Q: What is the target, and where does the binder sit?

A: It is an RNA polymerase sigma subunit from Gammaproteobacteria, possibly just one domain of it. The site is a long, mostly helical surface that mixes hydrophobic patches with many lysines and arginines. All structures and binding outcomes here come from computation rather than measurement.

Q: The target sequence is: MKIEQVEVLVLAAQEGKRDALELLYRHFFTPMKRYALIRVHQTTTAEDLVQNVWLKVGRRLQFMQDVRVFRSWLYKALRWEIIDWARQQRNANFEELNESSLFTEDLRPEVLDVAPLLAGLKPNEREVIELFYLSELSVNETALVLSIAPGTVKSRLHSAREELRHRYLNEGDKP

The starting minibinder, our first baseline, is: MKPFEDMTPEEQEREQRAIFTGRSTSEAYRAVLSGEDDPEEASILASLEGLFRWVRGEAPPPPQ

Structure prediction before any mutation:
Amino acid sequence: MKIEQVEVLVLAAQEGKRDALELLYRHFFTPMKRYALIRVHQTTTAEDLVQNVWLKVGRRLQFMQDVRVFRSWLYKALRWEIIDWARQQRNANFEELNESSLFTEDLRPEVLDVAPLLAGLKPNEREVIELFYLSELSVNETALVLSIAPGTVKSRLHSAREELRHRYLNEGDKP
Amino acid sequence: MKPFEDMTPEEQEREQRAIFTGRSTSEAYRAVLSGEDDPEEASILASLEGLFRWVRGEAPPPPQ
């Protein structure tokens, strides 16, 4: 789905067209769940966090001033849910995250091949890769999600790509 | 201006609200509203498949 199609659907959803809102939800659910799952490592938790964001969308979308920020706002709200959840885990619950309960059925094969190398990137580099490639956000939208300059996104993408290639080649069996 | 992940919960909520209500003054916000495309997005390396093939040392797919 192209950005122009997203903006048309957001405008229609703002007017109360339920079909438009449902198409937006269906389009974004999988990439948002994938983004959350990489960070919380639990399918049910990832789904709950995405659901919390979409409850806010359902209540508030008609009041969004400019629909061009929709994707950035969506992922920024999801990042907030994840950060808030992580803080609650540290302060209120001594139960550990269970790595063995992680489900990867929703991940594409390309993501699975690169996923170990993503874990080795600096956090700032990994995050721009995830937003730009996995969530298919623009440079400017990625910048808005992360509260950084667009030029910083581009420099981090460059550094991340070089690091991924370097790590992949060095983890091969050739010197 | 500090990165979003370094903000307090209150700062994060304020920024989300500013974006939602059209009151953000950040460079990134203005860039999104400009609608300008970035050459990075037209690159062969702009897709996950293109990135993955380049990382593995394979030839990138032909441009469309």
């Amino acid at each position: 789905m192209k950005i122009e199609q997203v903006e048309v659907l957001v405008l229609a959803a703002q007017e109360g067209k339920r079909d438009a809102l449902e198409l937006l939800y269906r389009h974004f659910f999988t990439p948002m769940k994938r983004y959350a799952l990489i960070r919380v490592h639990q399918t049910t938790t990832a789904e709950d966090l995405v659901q919390n964001v979409w409850l806010k969308v359902g209540r508030r979308l008609q009041f969004m001033q400019d629909v061009r920020v929709f994707r950035s706002w969506l992922y920024k709200a999801l990042r907030w849910e994840i950060i808030d959840w992580a803080r609650q885990q540290r302060n209120a619950n001594f139960e550990e995250l269970n790595e063995s309960s992680l489900f990867t059925e929703d991940l594409r094969p390309e993501v699975l091949d690169v996923a170990p190398l993503l874990a080795g990137l600096k956090p700032n580099e990994r995050e721009v890769i995830e937003l730009f490639y996995l969530s298919e956000l623009s440079v400017n939208e990625t910048a808005l999600v992360l509260s950084i300059a667009p030029g910083t996104v581009k420099s981090r993408l460059h550094s991340a790509r070089e690091e991924l290639r370097h790590r992949y080649l060095n983890e091969g069996d050739k010197p | 201006m500090k990165p979003f992940e370094d903000m307090t919960p209150e700062e994060q909520e304020r920024e989300q609200r500013a974006i939602f209500t059209g009151r953000s003054t950040s460079e990134a916000y203005r860039a999104v509203l400009s609608g300008e495309d970035d050459p990075e997005e037209a690159s062969i390396l702009a897709s996950l498949e293109g990135l993955f093939r380049w990382v593995r040392g394979e030839a990138p797919p032909p441009p469309q």

The first candidate is E15W. What does that residue do, and how does the substitution fare?

A: Glu15, in the binder's first helix, forms a salt bridge with the target's Lys76 and a hydrogen bond to its Ser147. The candidate ranks far worse, with no reliable binding pose. Tryptophan cannot supply the negative charge and may be too bulky here.

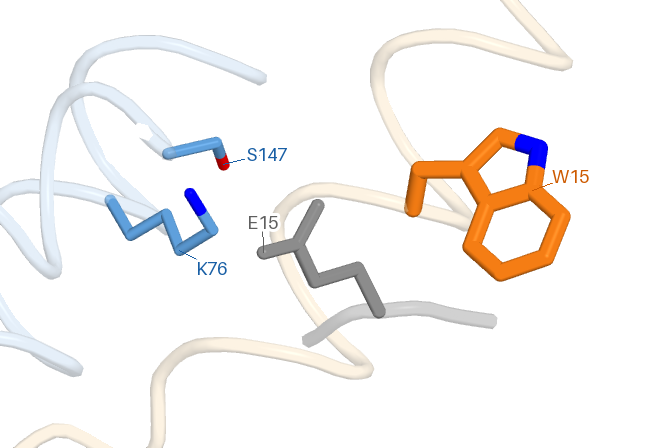
E15W laid onto the baseline pose near Lys76 and Ser147, with the old side chain gray, the new one orange and target residues blue. These views use one predicted model apiece and draw its polar contacts as dashes; some don't hold up in repeat predictions, and the text doesn't count them.

Q: What about E15L?

A: It replaces the same partner of the target's Lys76 and Ser147, and it too ranks far worse. No dependable pose emerges. Since leucine is much smaller than tryptophan, the lost polar contacts look a likelier cause than bulk.

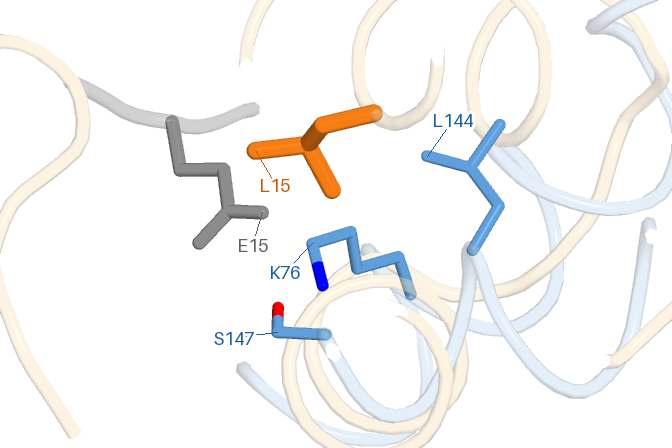
E15L laid onto the baseline pose near the target's Lys76, Leu144 and Ser147.

Q: How does F20L/L45R/W54Y do?

A: The binder's Phe20 nestles among the target's Arg60, Phe63, Met64 and Trp73. In the third helix, Leu45 touches the target's Arg161 and bonds through its backbone to Tyr133, while Trp54 lies against Arg161, Glu162 and Arg165. The ranking is about the same, so the baseline stays. Leu20 keeps the old contacts, Arg45 hydrogen-bonds to the target backbone at Phe132 and Glu136, and Tyr54 to the target's Glu162. The binder's Glu40 loses its salt bridge to the target's Arg161, so gains and losses may cancel.

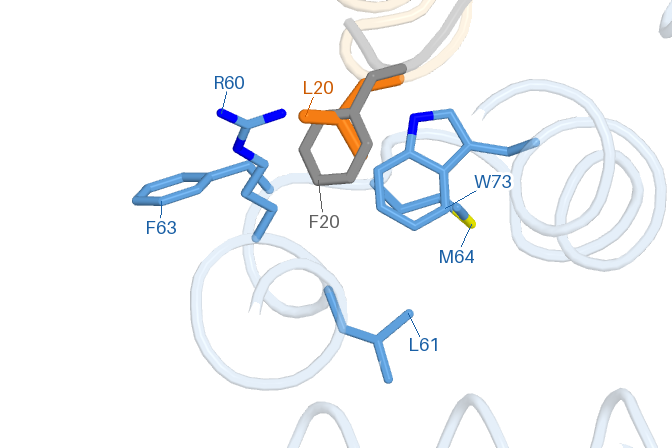
F20L beside the target's Arg60, Phe63, Met64 and Trp73.

Q: And Y29D?

A: Tyr29, in the binder's second helix, rests on the target's Val69 and Leu144. With aspartate the design ranks far worse and cannot be placed with confidence. A short, charged side chain is probably a poor cover for this hydrophobic patch.

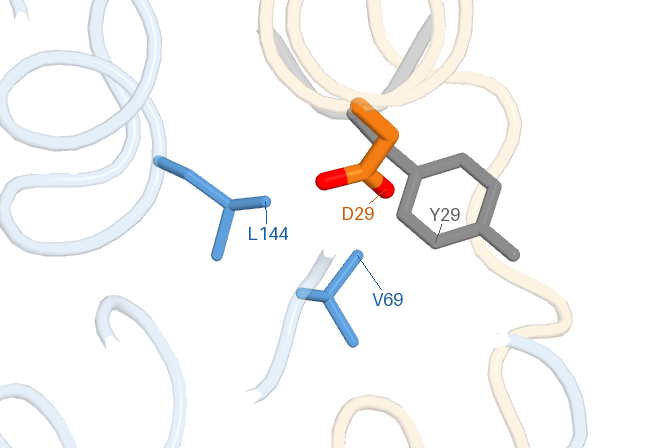
Y29D beside the target's Val69 and Leu144.

Q: What does M7H do?

A: The binder's loop residue Met7 only grazes the target's Arg87 and Ser147. The ranking hardly moves. Histidine brushes the target's Trp80 and Arg87 just as lightly, suggesting a peripheral position.

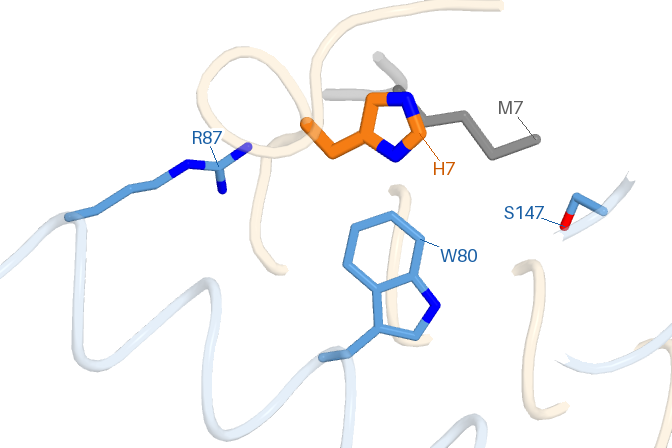
M7H near the target's Trp80, Arg87 and Ser147.

Q: Next is E15Q/F20K/L33D.

A: Glu15 pairs with the target's Lys76, Phe20 fills the pocket by its Trp73, and Leu33 touches its Asp66 and Arg68. This combination ranks far worse, without a trustworthy pose. Each change is suspect: one removes a salt bridge, one puts charge in a largely hydrophobic pocket, and one sets an acid beside an acid.

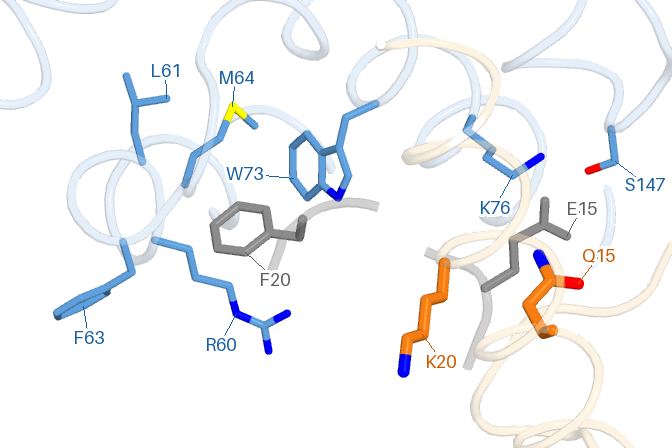
F20K and E15Q laid onto the baseline pose near the target's Phe63, Trp73, Lys76 and Ser147.

Q: What happens with F20Y?

A: Phe20 occupies the target's pocket of Arg60, Phe63, Met64 and Trp73. Tyrosine ranks about level with it. The contacts persist, including a backbone hydrogen bond to the target's Gln65, and the binder's Glu13 gains a salt bridge to the target's Arg60. The pocket seems to tolerate a hydroxyl.

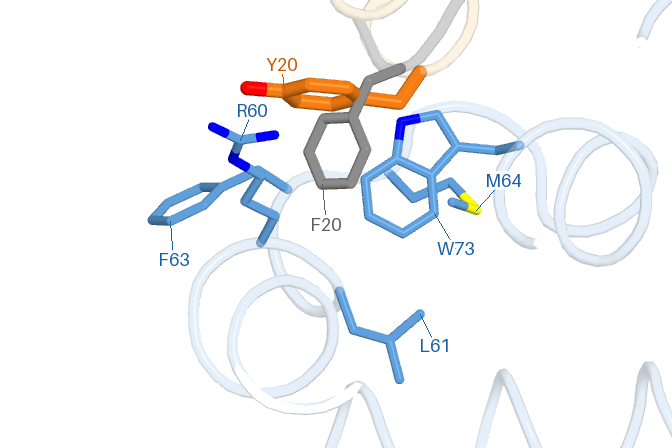
F20Y among the target's Arg60, Phe63, Met64 and Trp73.

Q: And Q16E/D38N/G57A?

A: Gln16 leans on the target's Lys76 and Trp80, Asp38 forms a loop salt bridge with its Lys154, and Gly57 just reaches its Arg165. The result ranks far worse, and the pose is uncertain. Losing the salt bridge or the glycine's flexibility could be responsible, but the effects cannot be separated.

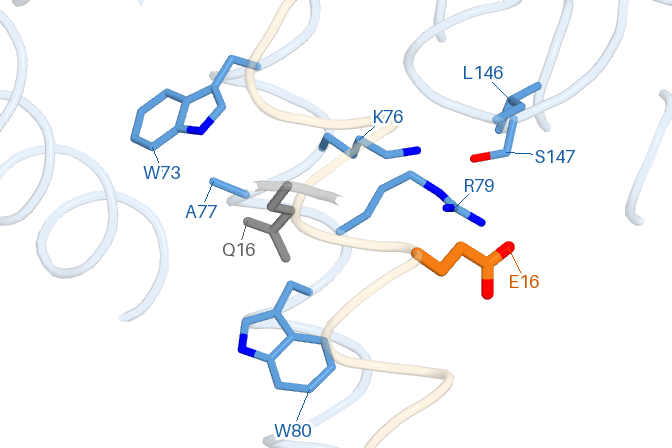
Q16E laid onto the baseline pose near the target's Lys76, Ala77 and Trp80.

Q: How about Q16R/F52L/V55F?

A: Gln16 touches the target's Lys76 and Trp80. In the third helix, Phe52 meets the target's Val114, and Val55 its Leu164, Arg165 and Tyr168. The candidate ranks much like the baseline. Arg16 and Phe55 keep those partners, and Leu52 adds the target's Glu110 and Asp113, though some packing is lost elsewhere. The hydrophobic pair apparently has some freedom in size.

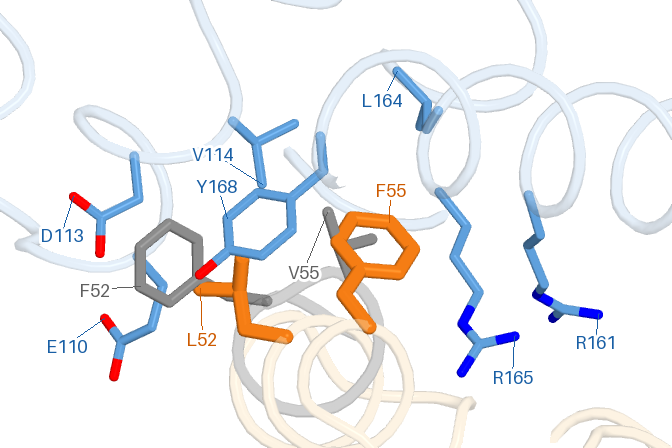
V55F and F52L near the target's Asp113, Val114, Leu164 and Tyr168.

Q: What of P9A/E40K/F52Q?

A: Pro9 lies against the target's Arg87, Glu40 forms a salt bridge with its Arg161, and Phe52 covers its Val114. Together the substitutions rank worse. Ala9 and Gln52 make only glancing contact, Lys40 makes none that lasts, and the binder's Glu41 leaves the target's Phe132, Ser138 and Val139 for Arg161. Charge reversal beside a basic surface and weaker hydrophobic packing are both plausible causes.

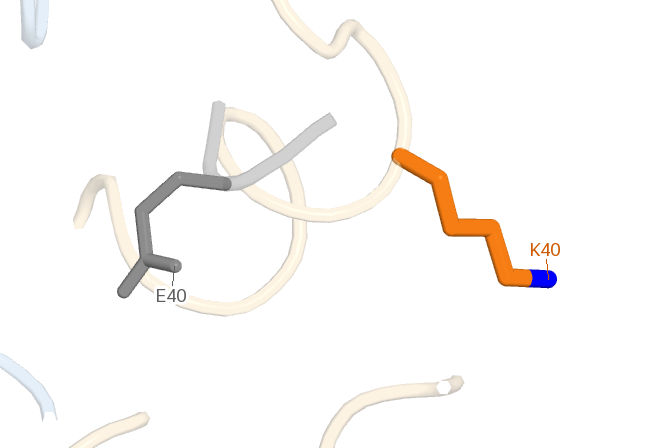
E40K with the old binder laid onto the new pose and no target residue close enough to draw.

Q: And F4L?

A: Phe4, in the binder's opening loop, sits against the target's Lys76, Arg79 and Ile83, with a backbone hydrogen bond to Leu146. The ranking is essentially unchanged. Leucine only skims the target's Ile83 and Arg87, so the ring's contacts seem dispensable.

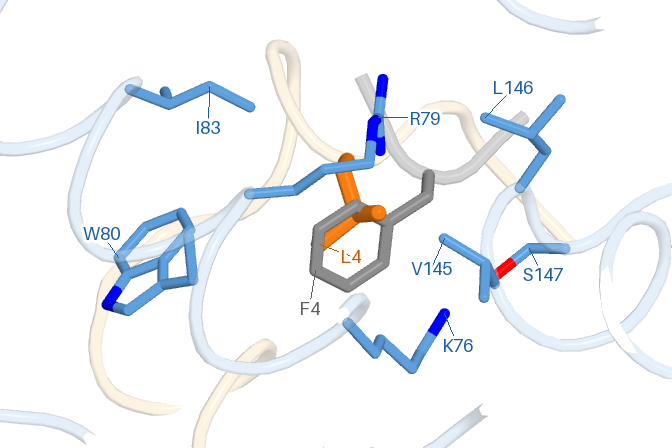
F4L near the target's Lys76, Arg79, Ile83 and Leu146.

Q: What does A46E do?

A: Ala46, in the binder's third helix, touches the target's Phe132. Glutamate ranks worse. It holds no steady contact, probably because a longer, charged side chain is ill suited to that aromatic face.

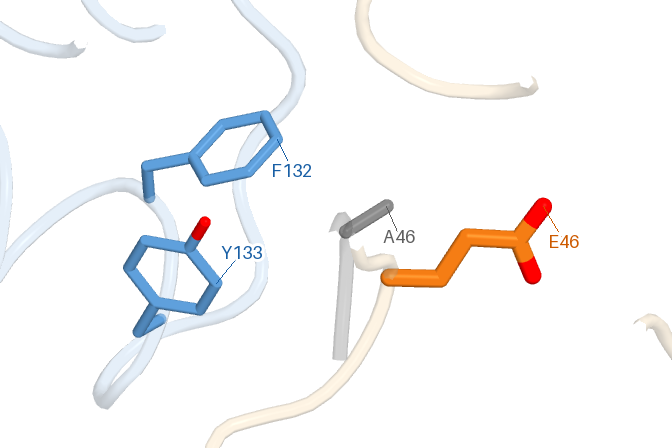
A46E beside the target's Phe132 and Tyr133.

Q: And E13D?

A: Glu13, in the binder's first helix, makes faint contact with the target's Trp80. Shortening it leaves the rank about where it was. Aspartate keeps the charge and the faint contact, so little seems at stake.

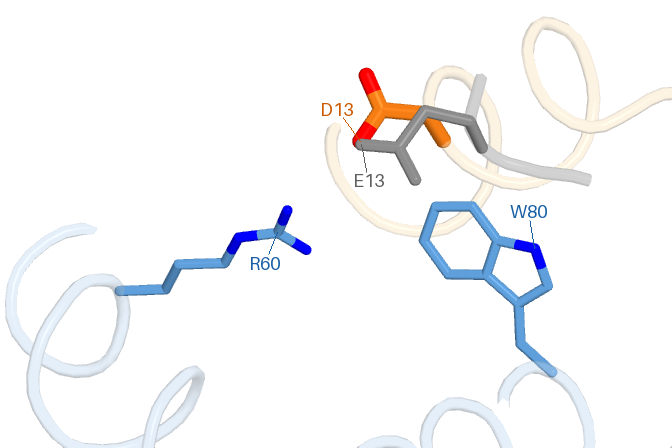
E13D near the target's Arg60 and Trp80.

Q: How does Q16E/S43R/L45R fare?

A: Gln16 touches the target's Lys76 and Trp80, Ser43 has no steady partner, and Leu45 meets the target's Tyr133 and Arg161. This candidate ranks better and becomes the baseline. The pose shifts: Glu16 touches the target's Ala77, Arg43 stays free, and Arg45 lies on the target's Phe132, hydrogen-bonding to the backbone there and at Leu137. The binder's Glu40 now pairs with the target's Lys154, which the binder's Ile44 also reaches, while the second helix loses some contact. A better-seated third helix may explain the gain, but no single substitution can be credited.

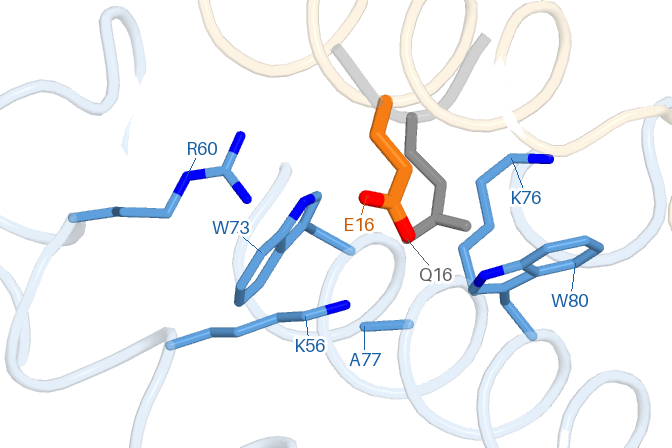
Q16E near the target's Lys56, Lys76, Ala77 and Trp80.

Q: What about F20L on this baseline?

A: Phe20 still sits among the target's Arg60, Phe63, Met64 and Trp73. Leucine ranks better and is carried forward. Its partners are the same, and the binder's Pro9 loses touch with the target's Trp80, so the contacts do not explain the gain. The earlier combination containing F20L was neutral, so the benefit may depend on context.

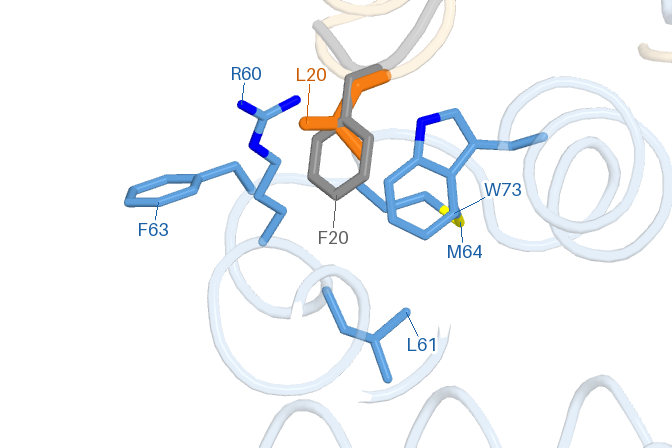
F20L among the target's Arg60, Phe63, Met64 and Trp73.

Q: And M7H/A31Q/E40W?

A: Met7 brushes the target's Trp80 and Ser147, Ala31 rests on its Asn140, and Glu40 pairs with its Lys154. The trio ranks far worse, yielding no credible pose. M7H alone was harmless on the earlier baseline, which points toward crowding at position 31 or the lost salt bridge at 40.

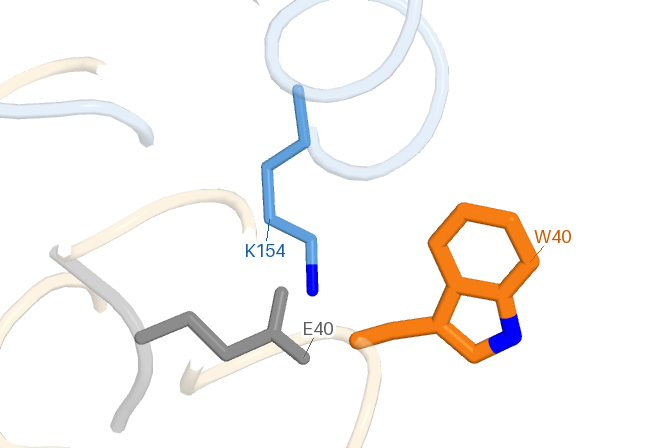
E40W laid onto the baseline pose beside the target's Lys154.

Q: What happens with T21S?

A: Thr21, in the binder's first helix, has only slight contact with the target's Phe63 and Gln65. Serine ranks far worse, with no reliable pose. Those slight contacts do not account for such a large effect from one methyl group.

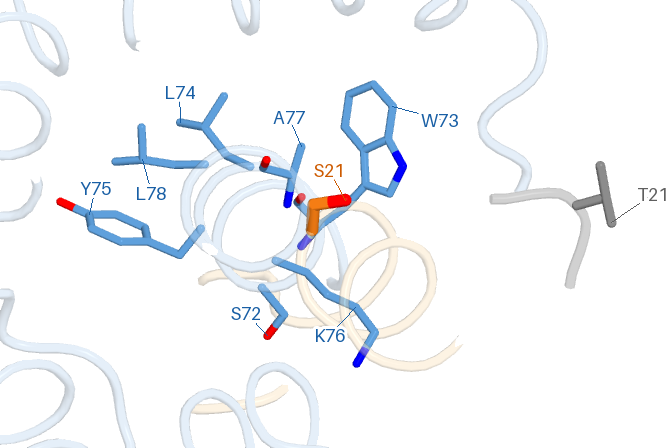
T21S laid onto the baseline pose, with the target's Ser72 through Leu78 drawn.

Q: And W54Y?

A: The binder's Trp54 now lies across the target's Arg165, Tyr168 and Leu169. The two versions rank about equally, so tryptophan stays. Tyrosine keeps only Leu169, and the binder's Leu51 moves from the target's Arg161 to Leu169 as well. A smaller ring appears sufficient.

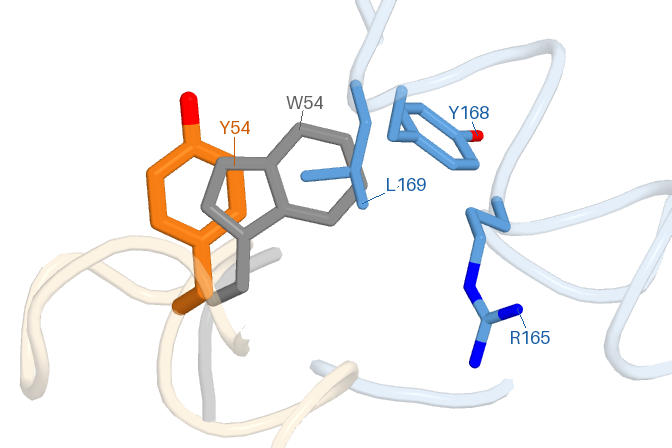
W54Y beside the target's Arg165, Tyr168 and Leu169.

Q: Which design is best overall?

A: The one carrying Q16E/F20L/S43R/L45R. It ranks far better than the start and has a confidently predicted interface, in which the binder's Glu16 forms a salt bridge with the target's Lys56. Its sequence is: MKPFEDMTPEEQEREERAILTGRSTSEAYRAVLSGEDDPEEARIRASLEGLFRWVRGEAPPPPQ

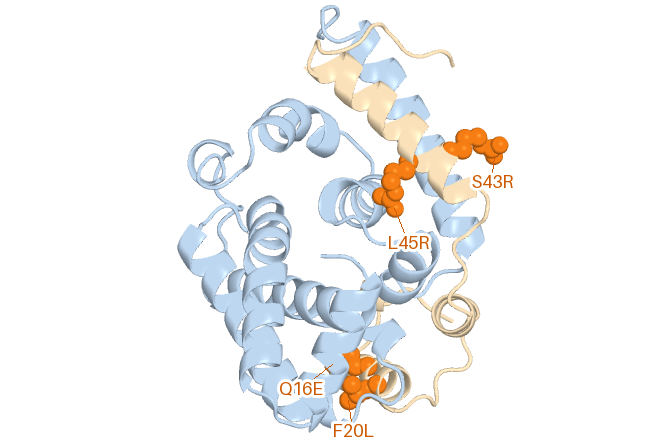
The final complex, with the target pale blue, the binder pale orange and the side chains that differ from the start as orange spheres.

Q: What does this target want from a binder?

A: The predictions favor acids facing its lysines. The clearest case is the binder's Glu15 beside the target's Lys76. Glu16, Asp38 and Glu40 fit the pattern, though they were only changed in combinations.

They also favor hydrophobic side chains on the nonpolar patches: leucine at binder position 20 by the target's Phe63 and Trp73, and Tyr29 over its Val69 and Leu144, alongside the binder's Ile19 and Val32. In the third helix, Ile44, Leu48, Leu51, Phe52, Trp54 and Val55 form the packing face, and Arg45 bonds to the target's backbone. Binder positions 4, 7 and 13 tolerate the changes tried, and 54 accepts tyrosine.

The changes predicted to hurt most clearly, and so to avoid, are hydrophobic replacements for the binder's Glu15, acids at positions 29 or 46, and trimming Thr21 to serine.